# Shaping a nanobody against a barstar domain protein

The target is a barstar (barnase inhibitor) domain-containing protein from Azonexus hydrophilus: MADITVDVKKCQKTTDLLHHLGEALNFPDWYGANFDALFDCLCEASEPSCILLSGLANFATRQPQDFAILLEVLHAACAARAEAEAPLTILIDTPAANVAPWPDA

The starting binder is a nanobody: QVQLVETGGGLVQAGGSLRLSCATSGFLDRAVKVGWYRQAPGKERELVASILVRRLLNYADSVKGRFTISRDNAKNTISLEMNSLKPDDTAVYYCNIKTKDDPPKRNWGQGTQVTVSS

The predicted pose of the binder on its target:
Amino acid sequence: MADITVDVKKCQKTTDLLHHLGEALNFPDWYGANFDALFDCLCEASEPSCILLSGLANFATRQPQDFAILLEVLHAACAARAEAEAPLTILIDTPAANVAPWPDA
Amino acid sequence: QVQLVETGGGLVQAGGSLRLSCATSGFLDRAVKVGWYRQAPGKERELVASILVRRLLNYADSVKGRFTISRDNAKNTISLEMNSLKPDDTAVYYCNIKTKDDPPKRNWGQGTQVTVSS
């Protein structure tokens, strides 16, 4: 069961998605709604531990390059917290749903 | 643990240039985020420049257009090219990397002092 579900079906631009994530996940005031800040906030948070992002299909269709970047950032944040006291799990409902494999090399 | 050694700092006149280097003990090719940070006396450490997932560049507003971050995975080196330096850039500069296997807390090096005189 997810601790929180963040519905992003109406987020068509990257900035809309990043703003919505910051609000829904209660990120600090310094969060600037960019991927760098998203990564830092996800890595530094102790809550929530399990997040469902629902409705990403529209964003993935409209912003395919930024969708790929989003998946890399989410995967990297989860990996960075894997041995933390409160590990992060992010679930998505889009057909490319494996949190993208981090390239070795 | 990744070890970090910053070099290239020094005393420079305003308007001058410096190039900082960060030698890492390895794993730069696996880094999710690489960055340069700075801390002036009595202030909090702040992000200066970063590369996220090998391609997203982010710069502090105060250094945009003047500083350039780069990385050389083969040499395990991160660089910061600093041009048009101002006295407000005076600080100790630190590099840092984050890999997917890192613990949650950042590991900082000793840093390198940059002093910009007017």
């Amino acid at each position: 069961m997810a601790d929180i579900t963040v519905d992003v079906k109406k987020c068509q631009k990257t900035t809309d998605l990043l703003h919505h994530l910051g609000e829904a996940l209660n990120f600090p005031d310094w969060y600037g709604a960019n991927f760098d800040a998203l990564f830092d906030c996800l890595c530094e948070a102790s809550e929530p531990s399990c997040i469902l992002l629902s409705g990403l299909a529209n964003f993935a269709t409209r912003q395919p390059q930024d969708f790929a970047i989003l998946l890399e950032v989410l995967h990297a944040a989860c990996a960075a917290r894997a041995e933390a006291e409160a590990p992060l799990t992010i679930l998505i409902d889009t057909p490319a749903a494996n949190v993208a494999p981090w390239p070795d090399a | 643990q990744v070890q970090l050694v910053e070099t290239g700092g020094g005393l420079v006149q305003a308007g001058g240039s410096l190039r900082l280097s960060c030698a890492t003990s390895g794993f730069l090719d696996r880094a999710v985020k690489v960055g340069w940070y700075r801390q002036a006396p009595g202030k909090e450490r702040e992000l200066v420049a970063s590369i996220l997932v090998r391609r997203l560049l982010n710069y502090a507003d105060s250094v945009k257009g003047r500083f350039t971050i780069s990385r050389d995975n083969a040499k395990n080196t991160i660089s910061l090219e600093m041009n048009s330096l101002k006295p407000d850039d005076t600080a100790v500069y630190y590099c840092n990397i984050k890999t997917k296997d890192d613990p949650p807390k950042r590991n900082w090096g000793q840093g390198t002092q940059v002093t910009v005189s007017s």

The site is mostly helical. It combines acidic target residues (Asp36, Asp40, Glu44, Glu72) with largely nonpolar ones (Phe35, Phe39, Cys43, Ile69, Val73, Ala76, Ala80), and a loop adds Trp30. Numbering runs sequentially along each chain and follows no antibody scheme. However reasonable they look, the structures and binding effects here are computed, not measured.

Each variant is built on the running best and compared with it. At first that is the starting nanobody, which cannot be placed reliably on the target, so its contacts are unknown.

## The binder's CDR1 and CDR2

Variant 1 replaces two adjacent CDR2 arginines through R54Y and R55N. The pair is predicted to impair binding and is dropped. It removes two positive charges, but without a dependable model of the complex their role is unclear.

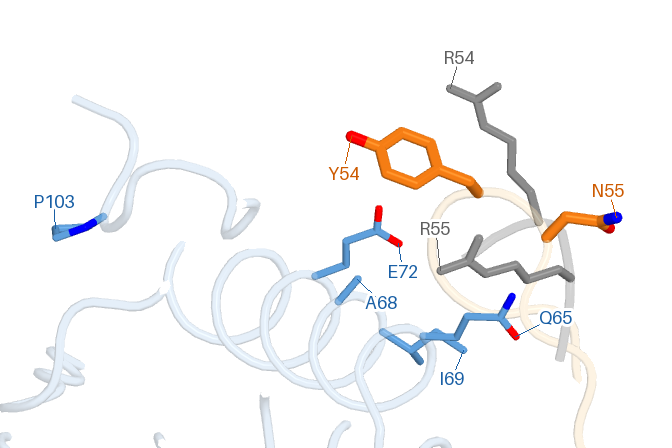
R54Y and R55N, with old side chains gray, new ones orange, and target residues including Gln65, Ile69 and Glu72 blue. Dashes in these pictures mark polar contacts in a single prediction; the text counts only contacts that most of the models share.

Variant 2 combines D29S in CDR1 with R54E, removing one acid and introducing another. Predicted binding hardly changes, and the starting design stays. The position of the binder remains uncertain, so no contact explains this tolerance.

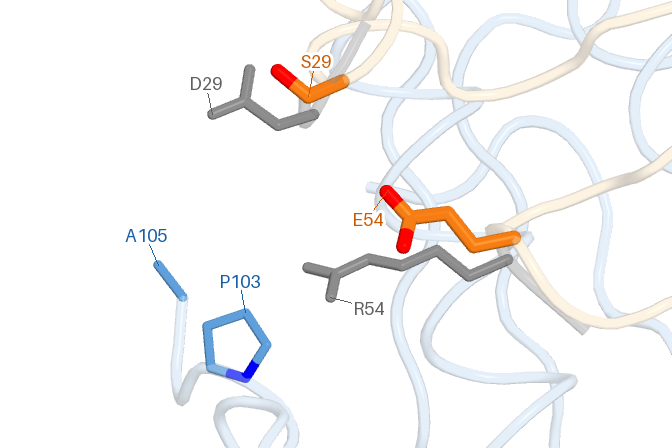
D29S and R54E with target Pro103 and Ala105.

Variant 3 reverses a CDR1 charge with D29R and adds a hydrophobic side chain with R55L. Together they are predicted to be harmful, and neither is kept. Again no trustworthy interface emerges.

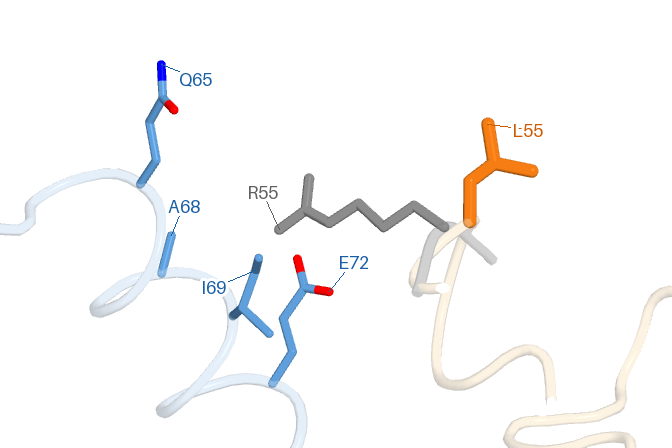
R55L with target Gln65, Ala68, Ile69 and Glu72.

Variant 4 makes S50E and L52P in CDR2. These are expected to impair binding and are discarded. Proline restricts the backbone and glutamate adds charge against an acidic target, though no reliable structure supports either explanation.

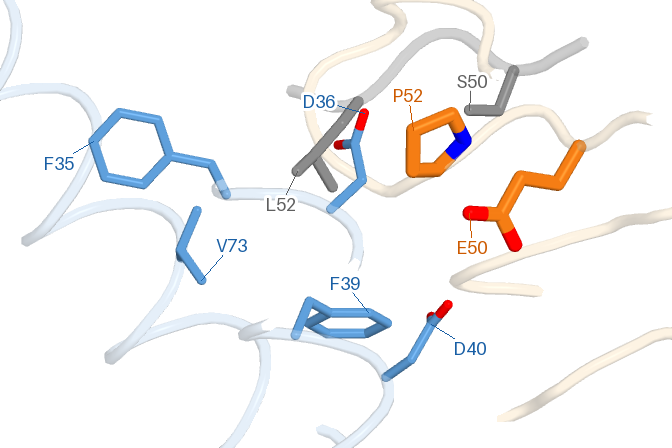
S50E and L52P with target Phe35, Asp36, Phe39, Asp40 and Val73.

Variant 5 carries R54I alone, exchanging a flexible cation for a branched hydrocarbon. It is predicted to be harmful, so Arg54 stays. Lost charge is a doubtful explanation, since the pair containing R54E is tolerated, and there are no credible contacts to suggest another.

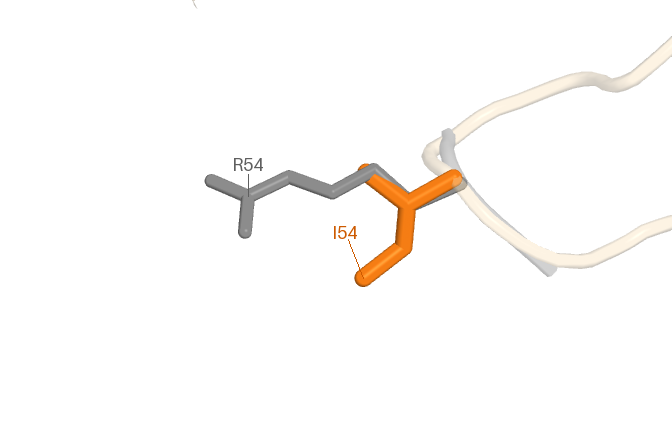
R54I, with the old binder overlaid on the new pose and no target residue near enough to draw.

Variant 6 pairs S50R, a large gain in size and charge, with the conservative L52I. The prediction is impaired binding, and the pair is set aside. With the complex still undefined, the cause is unknown.

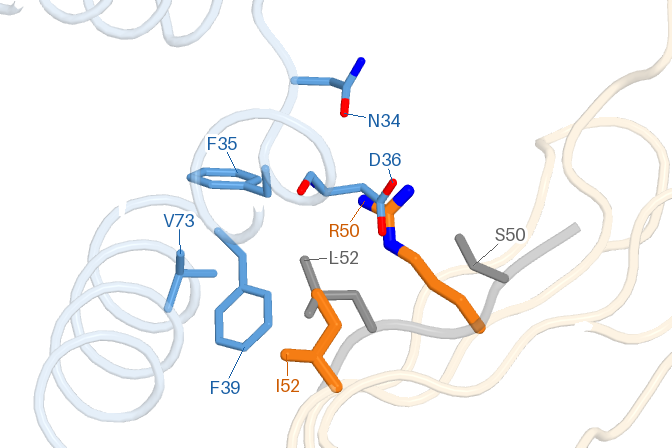
S50R and L52I with target Phe35, Asp36, Phe39 and Val73.

## Binder position 98 and CDR2

Variant 7 adds a methyl group through S50T and removes a CDR3 charge through K98L. The combination is predicted to be harmless but brings no gain, so it is not adopted. The binder still has no convincing placement.

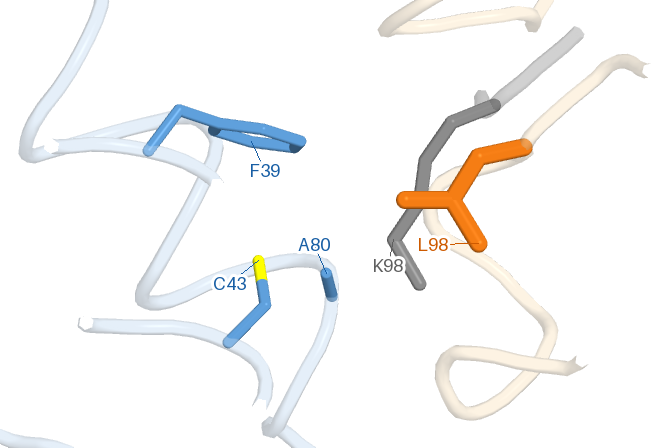
K98L with target Phe39, Cys43 and Ala80.

Variant 8 makes N58L in CDR2 and K98R in CDR3, where neither old residue has known contacts. The pair is predicted to improve binding greatly and becomes the running best. The interface can now be read: binder Leu58 rests against target Phe35 and Asp36, while binder Arg98 forms salt bridges with target Asp40 and Glu44.

Leucine plausibly covers an aromatic surface better than the polar asparagine does. Arginine keeps lysine's charge, but its broad guanidinium group may more easily span two acids one helical turn apart. Because the substitutions arrive together, neither can claim the gain alone.

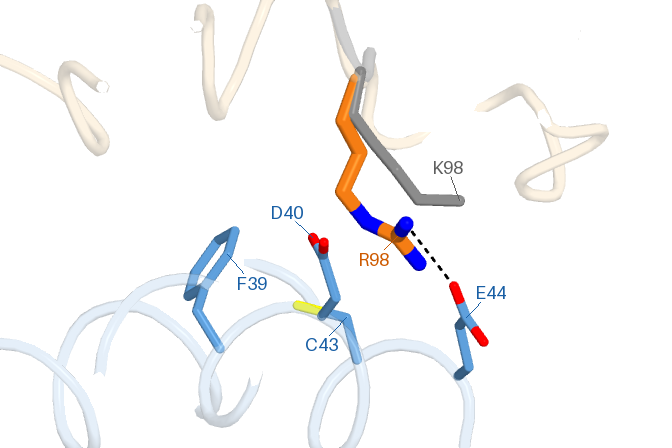
K98R with target Phe39, Asp40, Cys43 and Glu44, the old binder overlaid on the new pose.

## Around target Phe35, Asp36 and Phe39

Variant 9 makes L56R and L58N. In the running best, binder Leu56 lies against target Glu72, and binder Leu58 against target Phe35 and Asp36. The change is predicted to be very harmful, and both leucines stay. The binder loses its defined placement, even though an arginine might seem a good partner for Glu72. Loss of nonpolar contact is a likely cause, at either position or both.

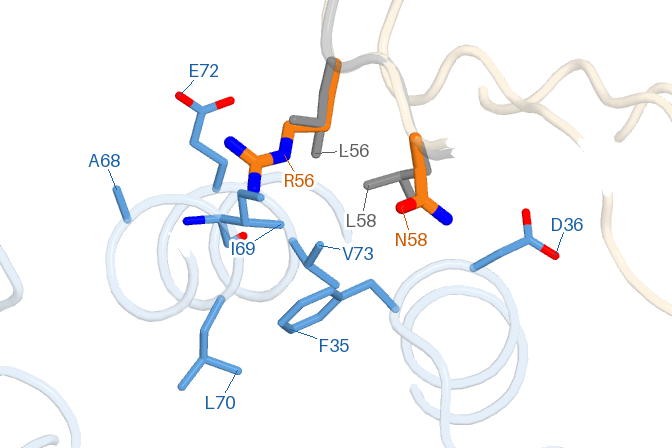
L56R and L58N overlaid on the earlier pose, with target Phe35, Asp36, Ile69 and Glu72.

Variant 10 makes K33H in CDR1. Binder Lys33 forms salt bridges with target Asp36 and Asp40 and lies along Asp36 and Phe39. This single substitution is predicted to impair binding severely and is rejected. Histidine still touches Phe39 and hydrogen-bonds to both aspartates, but the salt bridges are gone, and binder Arg98 loses its packing against target Glu44. Histidine is shorter and mostly neutral, which suggests that these acids need a full positive charge within reach.

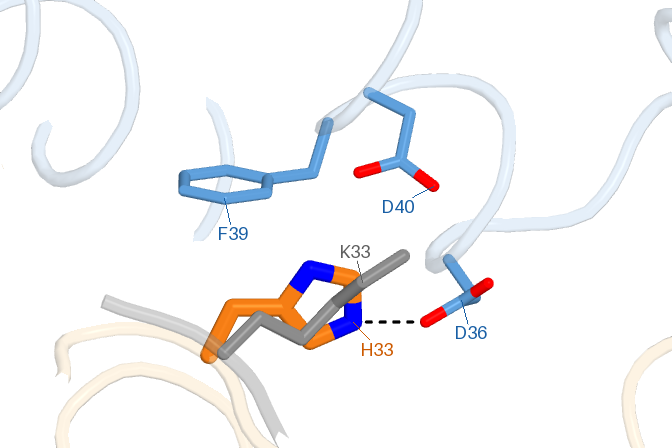
K33H with target Asp36, Phe39 and Asp40.

Variant 11 makes L58F, enlarging the binder residue that meets target Phe35 and Asp36. The predicted effect is very harmful, so Leu58 remains. The complex can no longer be modelled with confidence. Both side chains are hydrophobic, so shape probably matters here: a rigid ring may not fit where leucine does.

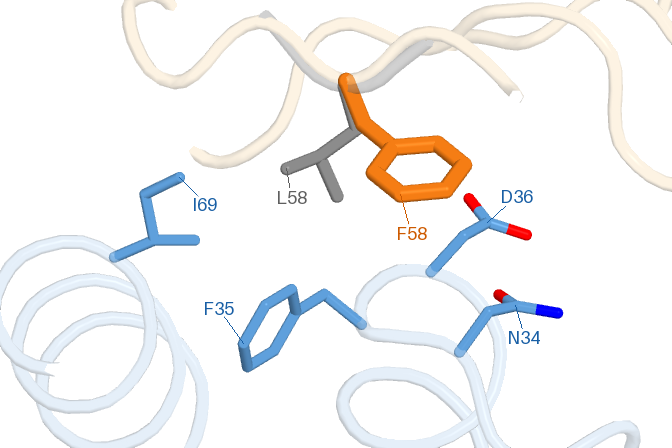
L58F overlaid on the earlier pose, with target Asn34, Phe35, Asp36 and Ile69.

Variant 12 makes V32I and L52D, changing two binder residues that both contact target Phe39. Binding is predicted to be strongly impaired, and the running best stands. No dependable arrangement survives. Placing a carboxylate against an aromatic ring, near target acids, is the more obvious suspect, but crowding by isoleucine cannot be excluded.

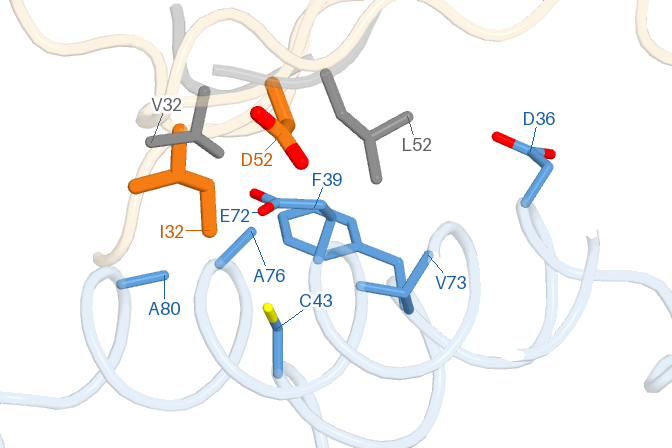
V32I and L52D with target residues including Asp36, Phe39, Val73 and Ala80.

## CDR3 and CDR2, from target Glu44 to Ala76

Variant 13 makes P104G in CDR3, where the binder's proline sits against target Glu44. The substitution is predicted to be helpful and joins the running best. Glycine itself only grazes target Cys43 and Glu44, but contacts shift elsewhere. Binder Leu52, Leu56 and Pro103 gain packing with target Val73, Ile69 and Ala80, respectively. Binder Lys33, Leu56 and Lys100 lose packing with target Asp36, Glu72 and Ala80, respectively.

A reasonable inference is that a more flexible loop lets the binder settle onto the nonpolar surface. A substitution can thus matter well beyond its own contacts.

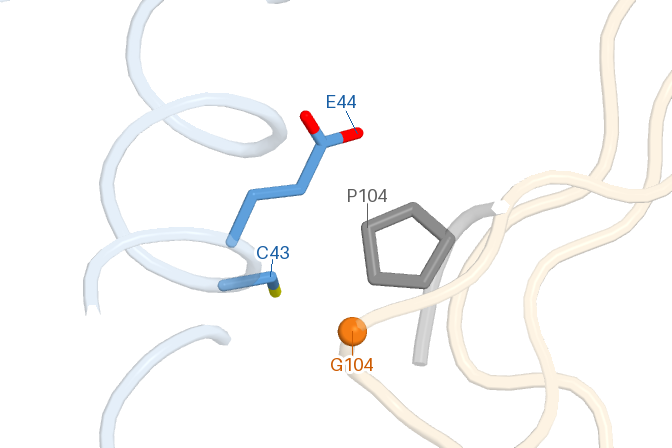
P104G with target Cys43 and Glu44, the old binder overlaid on the new pose.

Variant 14 combines V53I with R98I. Binder Val53 just brushes target Ala76, whereas binder Arg98 lies against target Asp40, Cys43 and Glu44 and pairs with both acids. The variant is predicted to be very harmful and is dropped. Ile53 makes fuller contact with Ala76, but Ile98 scarcely reaches Asp40. Binder Leu56 regains target Glu72 and binder Arg106 gains a salt bridge to Asp40, without making up the difference. Loss of the Arg98 interactions is the likeliest cause, although that substitution is not isolated.

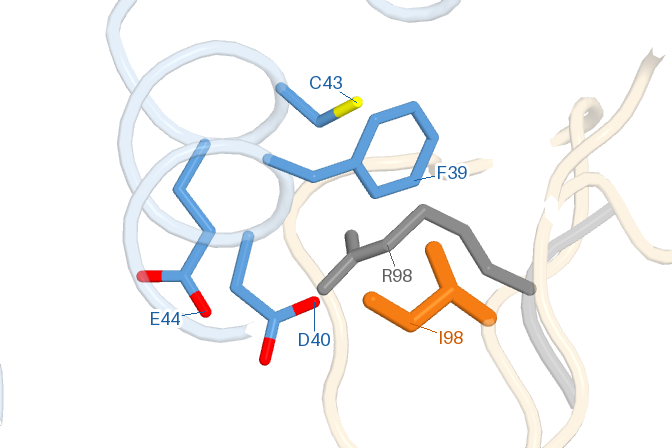
R98I with target Phe39, Asp40, Cys43 and Glu44.

Variant 15 makes V53S and R106K. Binder Val53 has its light contact with target Ala76, and binder Arg106 leans on target Trp30 while pairing with target Glu44. These substitutions are predicted to be harmless, with no clear benefit, and are not carried forward. Ser53 still skims Ala76. Lys106 gives up Trp30 but packs against target Asp40 and forms salt bridges with both Asp40 and Glu44, possibly an even exchange.

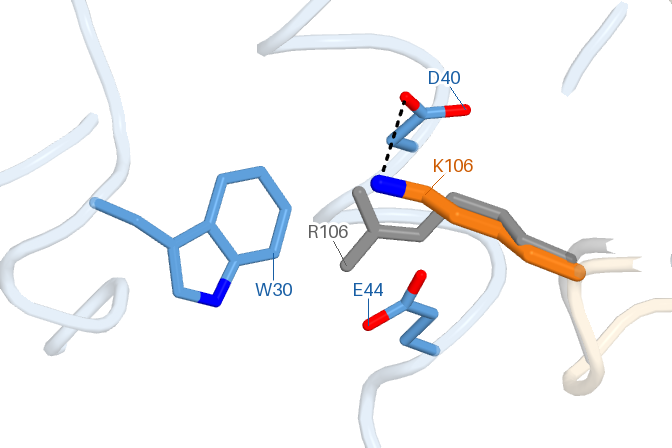
R106K with target Trp30, Asp40 and Glu44.

Variant 16 makes L52I and R55S. Binder Leu52 contacts target Phe39 and Val73, while binder Arg55 only marginally meets target Glu72. Binding is predicted to improve, and this becomes the running best. Ile52 keeps Phe39 but not Val73, and Ser55 has no persistent partner, so the contacts do not explain the gain. L52I also appears in the unfavorable variant 6, with another partner and background, which shows why the outcome of a pair cannot be assigned to each member.

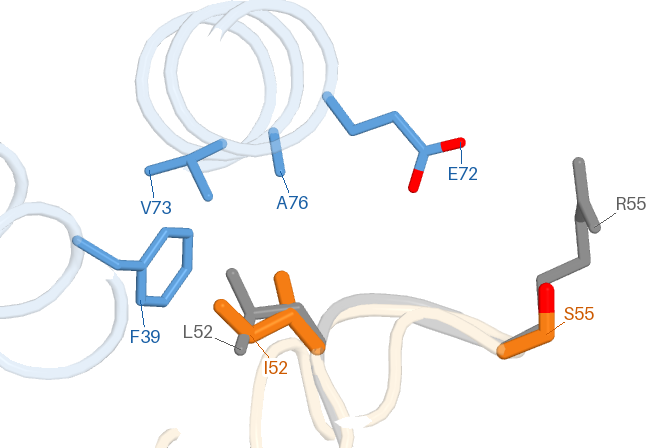
L52I and R55S with target Phe39, Glu72, Val73 and Ala76.

Variant 17 makes L57I and R106D. Binder Leu57 has no lasting target contact, and binder Arg106 meets target Trp30 and Glu44. The pair is predicted to leave binding about the same and is not adopted. Ile57 likewise has no regular partner, while Asp106 sits near the like charges of target Asp40 and Glu44.

Binder Lys33 gains packing with target Asp36, and target Cys43 now meets binder Pro103 in place of binder Arg98. These shifts may offset the repulsion, or position 106 may simply contribute little, which would also fit variant 15.

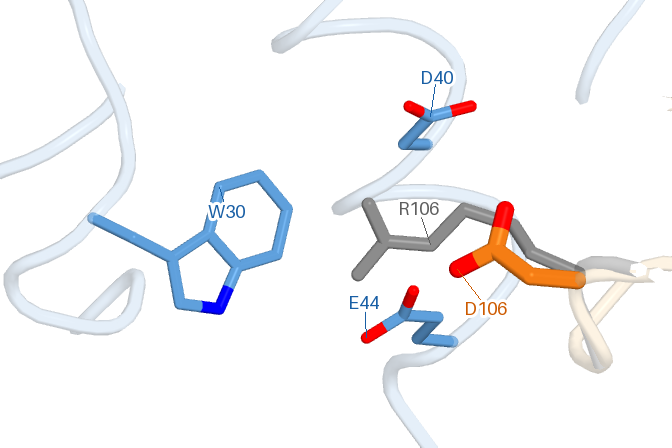
R106D with target Trp30, Asp40 and Glu44.

## The whole interface

The best design overall is variant 16, which carries L52I, R55S, N58L, K98R and P104G. It is predicted to bind far better than the starting nanobody, and its interface is modelled with confidence.

Its sequence is: QVQLVETGGGLVQAGGSLRLSCATSGFLDRAVKVGWYRQAPGKERELVASIIVRSLLLYADSVKGRFTISRDNAKNTISLEMNSLKPDDTAVYYCNIRTKDDPGKRNWGQGTQVTVSS

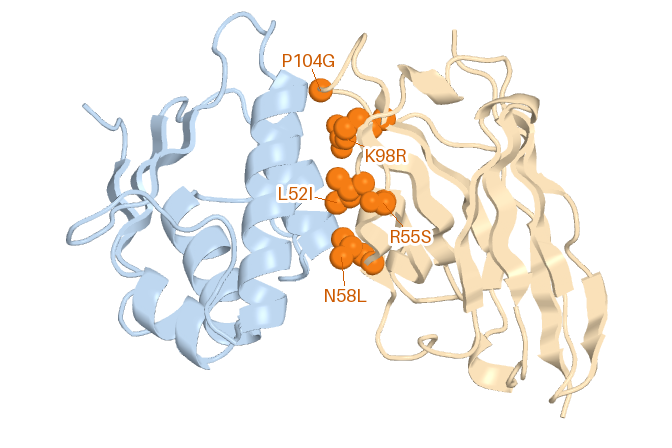
The final complex, with the target pale blue, the binder pale orange, and side chains that differ from the start as orange spheres.

The predictions favor long, positively charged side chains facing the target's row of helical acids. Binder Lys33 pairs with target Asp36 and Asp40, and binder Arg98 with target Asp40 and Glu44. Target Asp36 also receives hydrogen bonds from binder Tyr37 and Ser50 and contact from binder Leu47, although no variant tests these individually. Not every salt bridge appears equally valuable, since variants that replace binder Arg106 fare about the same.

Beside those charges, the predictions favor medium-sized aliphatic residues: binder Leu58 on target Phe35, binder Val32 and Ile52 on target Phe39, and binder Leu56 on target Ile69 and Glu72. Binder Val53 and Pro103 extend this cover to target Ala76 and Ala80. Glycine is preferred to proline at binder position 104, and a small serine serves at 55 alongside Ile52.

The predictions argue most directly against histidine at binder position 33 and phenylalanine at 58. With less certainty, because the evidence comes from pairs, they also argue against replacing Arg98 with a short hydrophobic residue, putting an acid at 52, or making 56 and 58 polar.